The target was the bacterial large ribosomal subunit protein bL21: MIAVIETSGRQYIVEEGKKIVLQRVKKRNGDAVVFDKVLLISGTGAFEVGNPYLSKASVTGKIVRDTKKKITVWKFKSKVRYRKKKGYTNNYSEVLIESIKH

The starting binder was a nanobody, numbered sequentially along its chain: QVQLQESGGGLVQAGGSLRLSCAASGYTYGILAFGWYRQAPGKEREFVAAIIGDEFTDYADSVKGRFTISRDNAKNTVYLQMNSLKPEDTAVYYCAAVRLDYRDYRYWGQGTQVTVSS

Co-folded model of the target and the binder:
């Protein structure tokens, strides 16, 4: 079962038991995060698409580490800001996806 | 706006195979997913298969193991390979596309008839 979530203006494909890399969050390693902007869910013989969000859906994860280097991020053909040229360090959080509820 | 054109429908004997195609044109940037739906006379439109991104696929239980969805991003085309067809697969098959540019847009094709004779 997978979901597509939206956070910080970006979309991510998420799957239970897998990690994603997203913009750094103000949470410590081991802290829970909840994503309530779920755009679609698939993988159970049903294909649910929100308008724009599935209001009964949520995705829960756990912060596992911070990283300062680019990690392969699955991007669905969405508009994302490419990079900042103002001398910012690119900081990311690795999040383990623990559950997809729908 | 996105336009979808289905092709490949027709009449086939039970146990046979067909391959449906759906070509997307117009503003095709950001198509997140393609799907196939079908509608038999007097019934509601039902989900058949979806492909999200390049490789994640999902199927209705009634077609799992018999149908395969795939996409060719260079051609903006999605396919449905239908094997081991049954009379109950008879329906108009509709292609759908989902484009998620901060809004949830679902686009539909005009449909293609699939008829499976016993």
């Amino acid at each position: 079962m997978i979901a597509v979530i939206e956070t910080s203006g970006r979309q991510y494909i998420v799957e239970e038991g897998k990690k994603i890399v997203l913009q750094r969050v103000k949470k410590r390693n081991g802290d829970a995060v909840v994503f309530d902007k779920v755009l679609l869910i698939s993988g159970t013989g049903a294909f649910e698409v929100g308008n724009p969000y599935l209001s009964k859906a949520s995705v829960t994860g756990k912060i596992v580490r911070d990283t300062k280097k680019k990690i392969t991020v699955w991007k669905f053909k969405s508009k994302v800001r490419y990079r900042k040229k103002k001398g910012y360090t690119n900081n990311y959080s690795e999040v383990l996806i623990e559950s997809i509820k729908h | 706006q996105v336009q979808l054109q289905e092709s490949g429908g027709g009449l086939v004997q039970a146990g046979g195979s067909l391959r449906l195609s759906c070509a997307a044109s117009g503003y095709t940037y950001g198509i997140l997913a393609f799907g196939w739906y079908r509608q038999a006379p007097g019934k509601e439109r039902e989900f058949v298969a979806a492909i999200i991104g390049d490789e994640f696929t999902d199927y209705a239980d009634s077609v799992k193991g018999r149908f395969t969805i795939s996409r060719d991003n260079a051609k903006n085309t999605v396919y449905l390979q239908m094997n081991s067809l049954k009379p109950e697969d008879t329906a108009v098959y509709y292609c759908a596309a989902v484009r998620l540019d901060y809004r949830d847009y679902r686009y539909w094709g005009q449909g293609t008839q699939v008829t499976v004779s016993s």

No binding was measured, and every structure and outcome here came from a computed prediction.

The first design combined L32F, F56Y and D104G, and it ranked level with the starting nanobody, our baseline. In CDR1, F32 kept leucine's contact with target V4 and also reached L40, while Y56 in CDR2 still lay against target I2. Binder D58 lost its hydrogen bond to target S42.

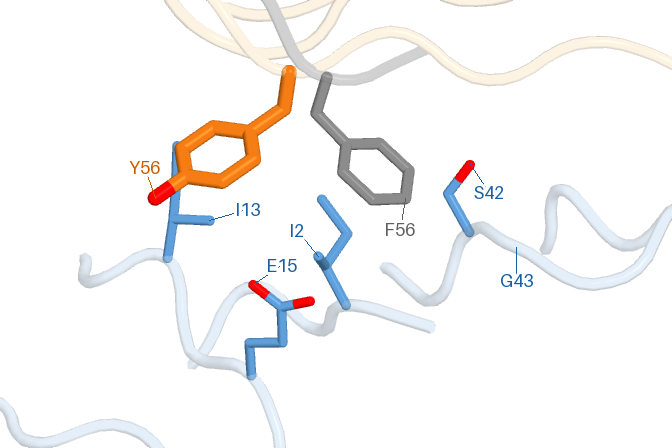
F56Y beside target I2, I13 and E15, with the old side chain gray, the new one orange and target residues blue. Only one of the repeated predictions is pictured each time, with dashes for its possible hydrogen bonds; the text goes by what most predictions agree on, which may be fewer bonds.

A33H, L100G and D101E together ranked worse. The complex could not be modelled with confidence, so only the old contacts offered clues. A33 had grazed target F47, and L100 in CDR3 had rested against target L39. Histidine may have crowded the first spot, or glycine emptied the second.

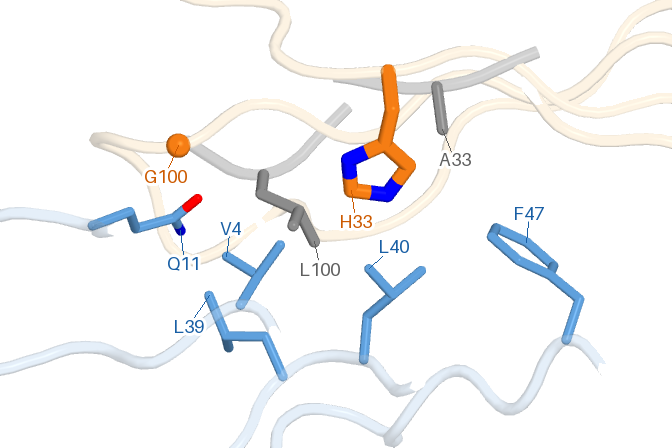
A33H and L100G with target L39, L40 and F47.

The calculation disfavored G30R, I52M and G53L, and gave no reliable placement. Only I52 had held the target, through I2, L40 and F47. Methionine may have fitted that hydrophobic patch poorly, but replacing the glycines could also have strained the loops.

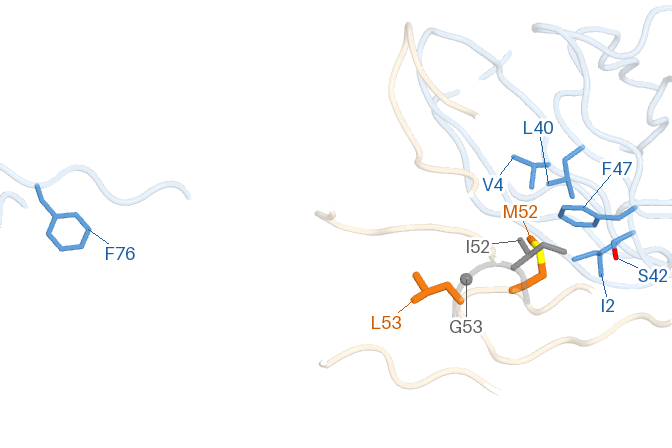
I52M and G53L near target I2, L40 and F47.

Next came D58M, L100G and D104F, predicted to be harmful. The binding mode became uncertain. Methionine could not reproduce the hydrogen bonds from D58 in CDR2 to target S42 and the G43 backbone, and the leucine at 100 was gone again, so blame was hard to assign.

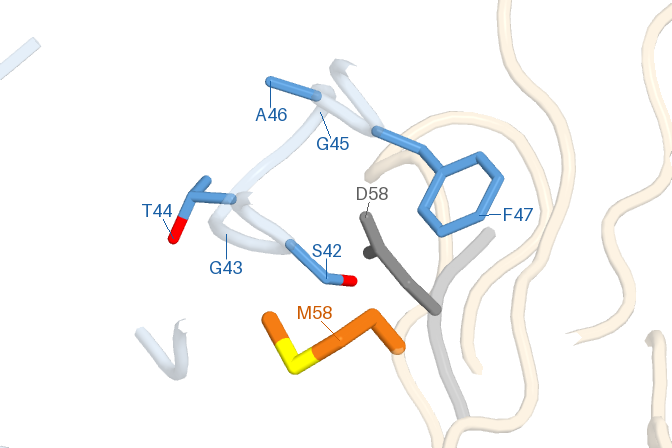
D58M beside target S42, G43 and T44.

D54M, Y102S and D104Q were predicted to be harmless. Positions 54 and 102 stayed clear of the target. Where D104 had only brushed target N51 and P52, glutamine settled against L39 and P52, without a net gain.

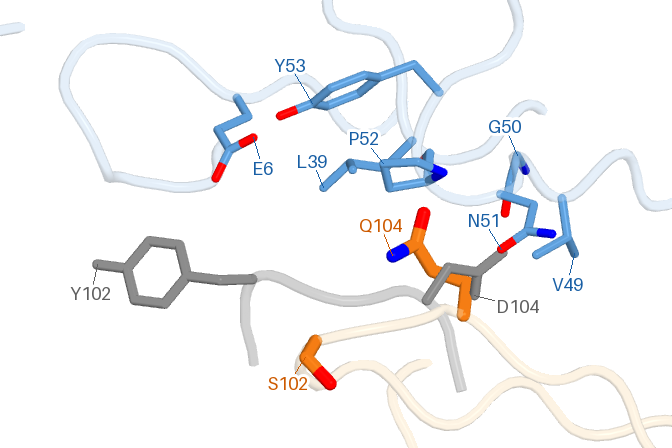
D104Q and Y102S with target L39, N51 and P52.

With Y27W, Y102F and D104L, the ranking again held steady. F102 reached target E6 and G9, L104 met target L39 and V49, and W27 stayed out of contact. The extra contacts brought no benefit, perhaps offset by the loss of D58's bond to target S42.

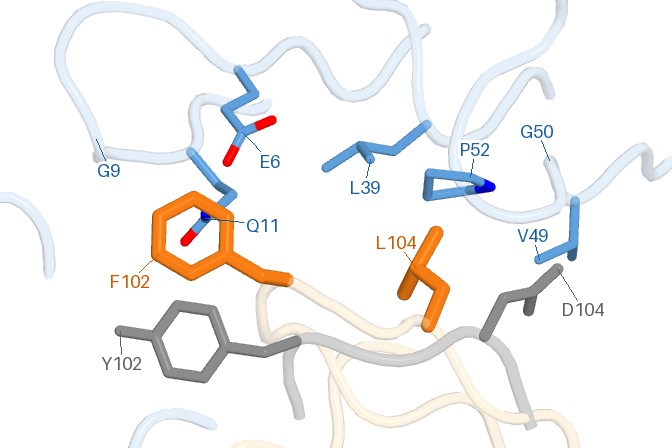
D104L and Y102F with target E6, G9, L39 and V49.

D58W alone was predicted to bind worse, and its position on the target was unresolved. The aspartate had bonded to the target's S42 and G43 at the start of a loop. A bulky indole probably could not fit there while satisfying those polar groups.

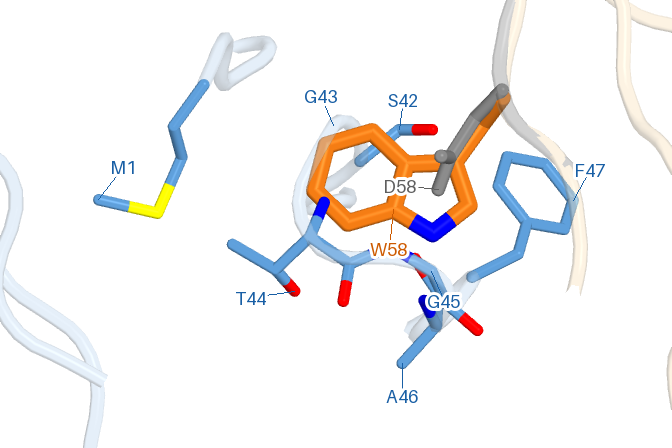
D58W, laid onto the earlier design's pose, near target S42 and G43.

The single replacement L32E ranked worse. No dependable complex emerged. Leucine had touched target V4, and phenylalanine had been tolerated, so the likely problem was a charge placed against a hydrophobic surface.

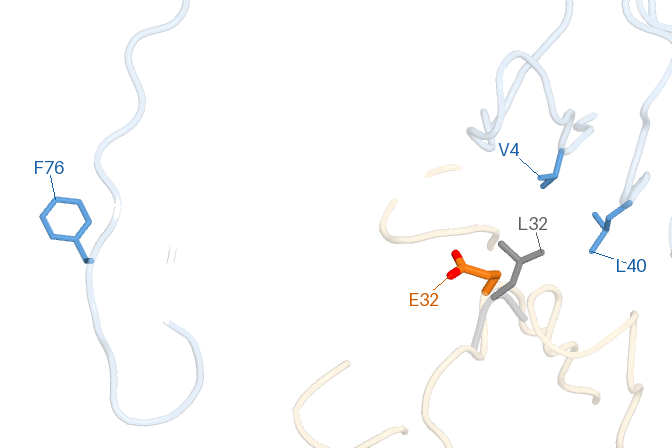
L32E near target V4 and L40.

I52V was favored by the calculation and became the baseline. Valine, one carbon smaller, kept the contacts with target I2, L40 and F47. Binder D58 traded its bond with target S42 for one to the T44 backbone, and L100 left target L39. The smaller residue may have let CDR2 settle differently, though the contacts did not clearly explain the gain.

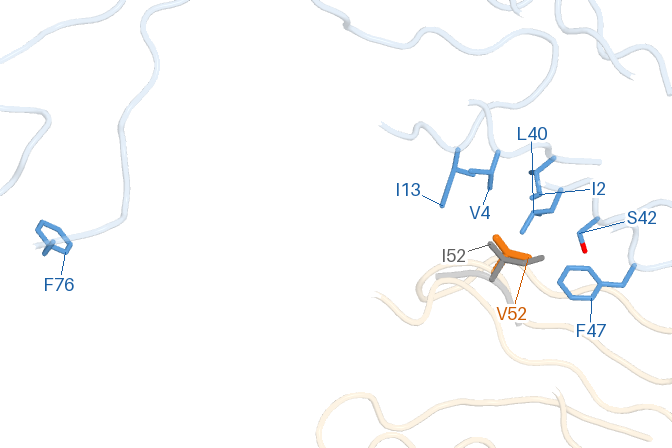
I52V among target I2, L40 and F47.

A design carrying A33D, Y105I and R106G ranked far worse, with no trustworthy binding mode. It put a charge where A33 had met target F47. It also removed Y105, which had lain along target V49 to N51 and hydrogen-bonded to N51, and R106, which had touched target V49.

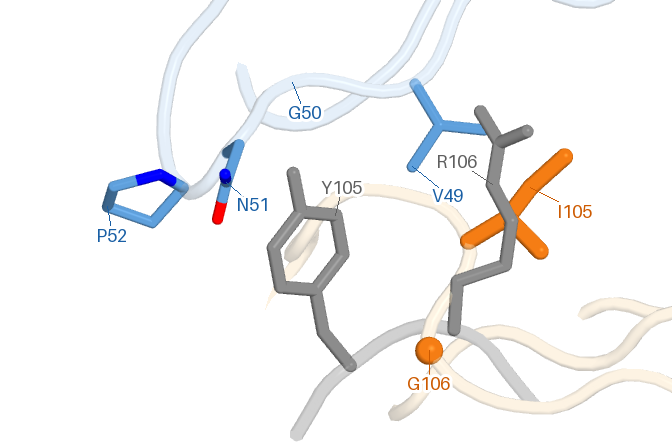
Y105I and R106G, laid onto the earlier design's pose, near target V49 to P52.

R106L by itself was predicted to be harmless. Leucine gave up the contact with target V49, while the binder's framework Y37 gained a hydrogen bond to the backbone of target F47. The arginine seemed dispensable in this pose.

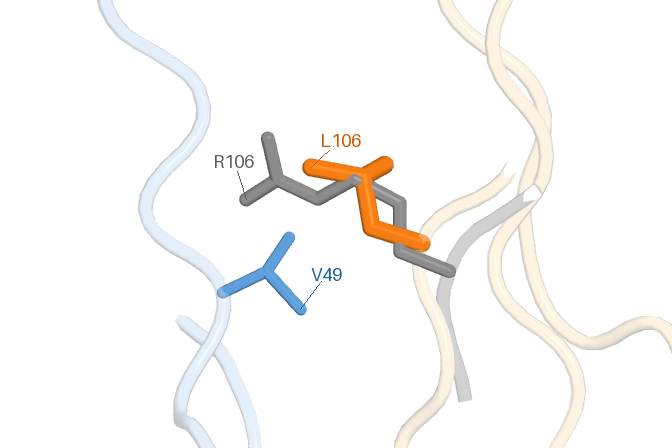
R106L near target V49.

L32I, D58H and D104N were predicted to bind far better, and all joined V52 in the new baseline. The binder shifted on the target. Whereas D58 had bonded to the target backbone from G43 to G45, H58 lay against I2, S42 and G43 and bonded to both the side chain and backbone of S42. N104, in place of an unengaged aspartate, touched target V49 and bonded to the G50 and P52 backbone. I32 only skimmed the target.

In the framework, binder Y37 bonded to the backbone of target G45 and F47, while binder F47 left target G45, A46 and F47. The new hydrogen bonds plausibly anchored this pose, but no single replacement could be credited.

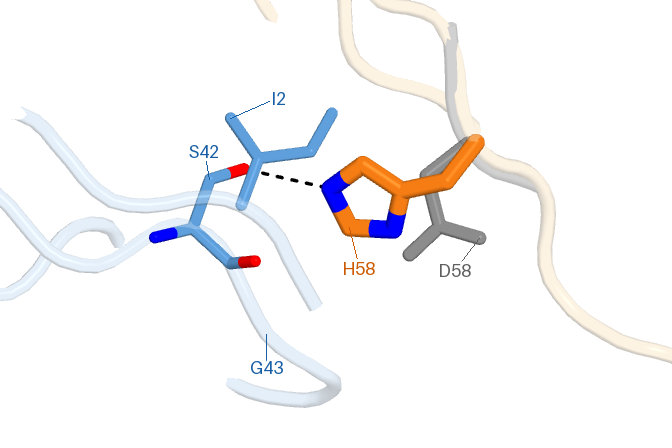
D58H with target I2, S42 and G43, the old binder laid onto the new pose.

H58D, Y105R and R106E ranked worse than this baseline. Aspartate lost histidine's bonds to target S42 and reached the M1 backbone instead. R105 lost a faint contact with target V49, while E106 kept the arginine's bond to the backbone of target F47. The lost grip on S42 was a plausible cause.

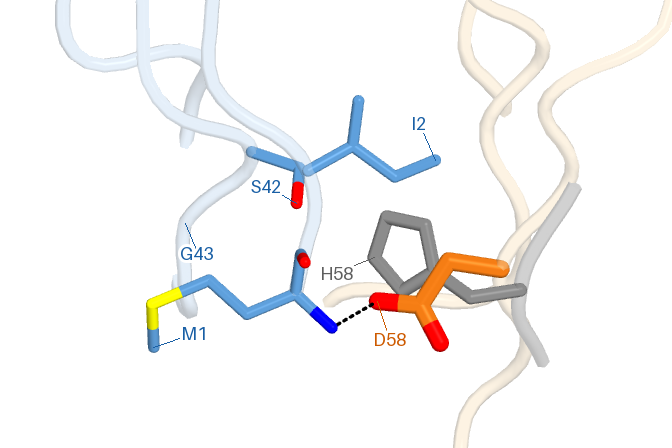
H58D near target M1, I2 and S42.

A33I on its own was strongly disfavored. The binder could no longer be placed reliably. Alanine had sat directly against target F47, apparently with no room for more, which also fitted the earlier losses involving histidine and aspartate there.

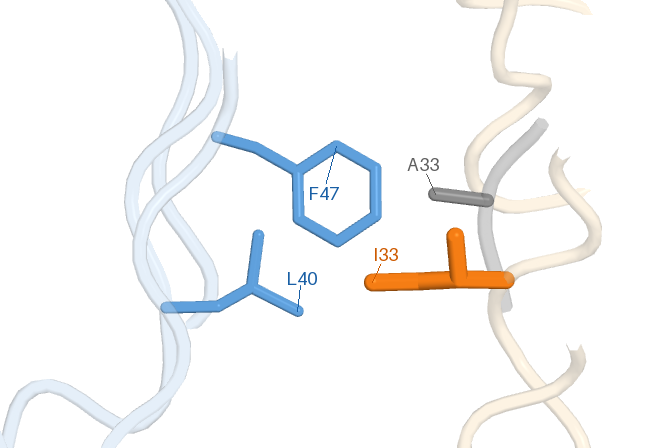
A33I beside target L40 and F47.

I32L, H58D and N104H were predicted to bind far worse. L32 touched target V4, D58 bonded to the target's T44 and G45 backbone rather than S42, and H104 met target L39 and P52 without asparagine's backbone bonds. Binder Y37 lost its bond to target G45, and binder F47 returned to target G45 and F47. Much of the older arrangement had come back.

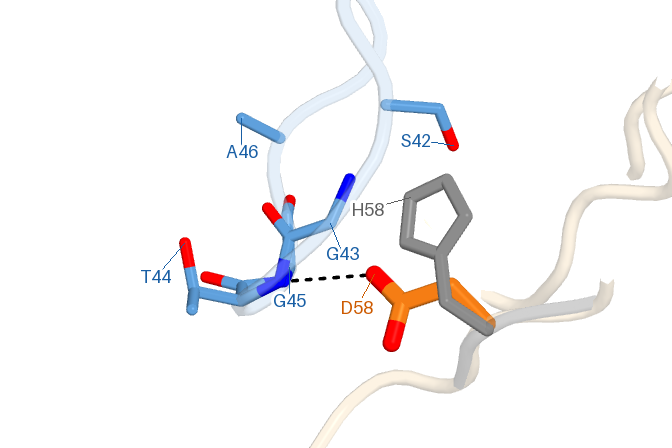
H58D near target S42 to G45, the old binder laid onto the new pose.

The combination of F34P, F56L and A96V ranked far worse and left the complex poorly defined. F56 had spanned target I2, I13 and E15, a surface leucine might cover less well. Valine may have crowded target F47, which A96 had touched, and proline at 34 may have distorted the binder's strand.

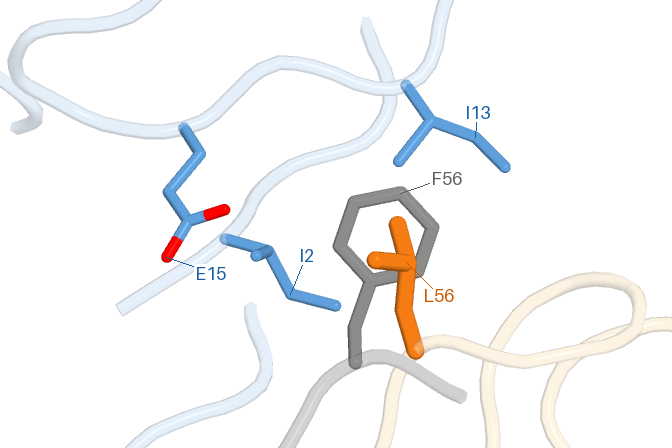
F56L with target I2, I13 and E15.

A50Y, F56I and L100I were predicted to be very harmful. Again there was no credible placement. Tyrosine replaced another alanine facing target F47, position 56 lost its ring, and the side chain meeting target V4 and L39 changed shape. Crowding was a reasonable guess, though it was not isolated.

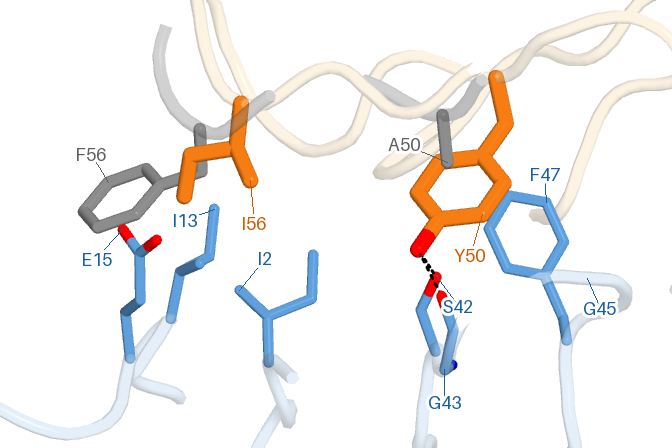
A50Y and F56I near target I2, I13 and F47.

V52I made no real difference to the ranking, so valine stayed. Isoleucine kept the contacts with target I2 and I13 and added S42. Valine's earlier advantage therefore seemed to depend on the earlier pose.

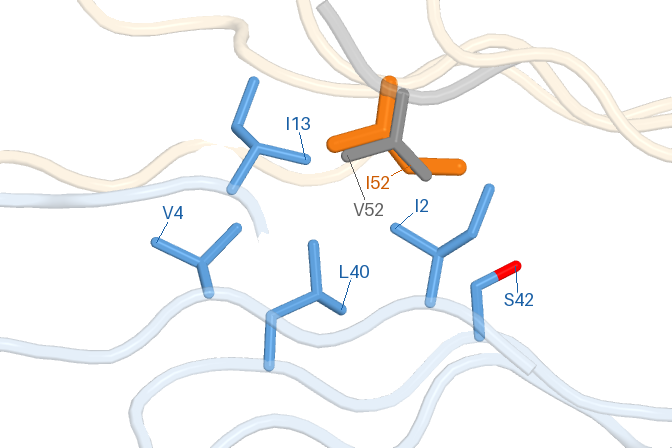
V52I beside target I2, I13 and S42.

The best design overall carried L32I, I52V, D58H and D104N. It ranked far better than the start, with a confidently predicted interface: QVQLQESGGGLVQAGGSLRLSCAASGYTYGIIAFGWYRQAPGKEREFVAAIVGDEFTHYADSVKGRFTISRDNAKNTVYLQMNSLKPEDTAVYYCAAVRLDYRNYRYWGQGTQVTVSS

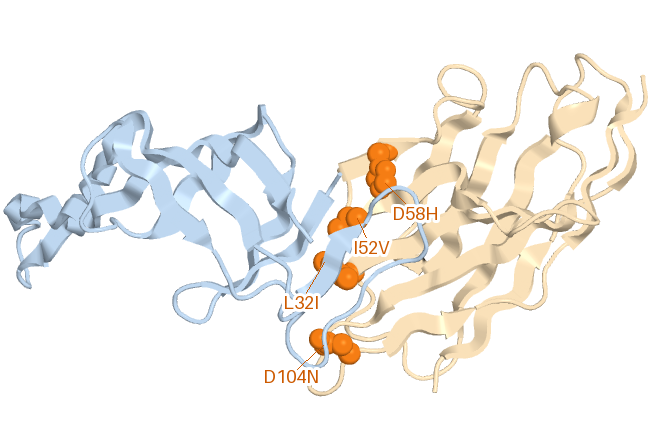
The final complex, with the target pale blue, the binder pale orange and the changed side chains as orange spheres.

So what did this target want? The predictions favored a hydrophobic seat for target F47, formed by binder A33, A50, A96 and V98. The evidence for staying small was direct at 33 and only suggestive at 50 and 96. For the patch around target I2, V4, I13 and L39, they favored hydrophobic residues at binder 32, valine or isoleucine at 52, an aromatic ring at 56 and probably leucine at 100.

Around that core, the favored design made hydrogen bonds from H58 to target S42, from Y37 to the G45 and F47 backbone, and from N104 to the G50 and P52 backbone. The calculation argued against a negative charge at binder 32, bulk at 33, tryptophan at 58, and combinations that gave up H58. Extra contacts from the edge of CDR3 were not enough by themselves.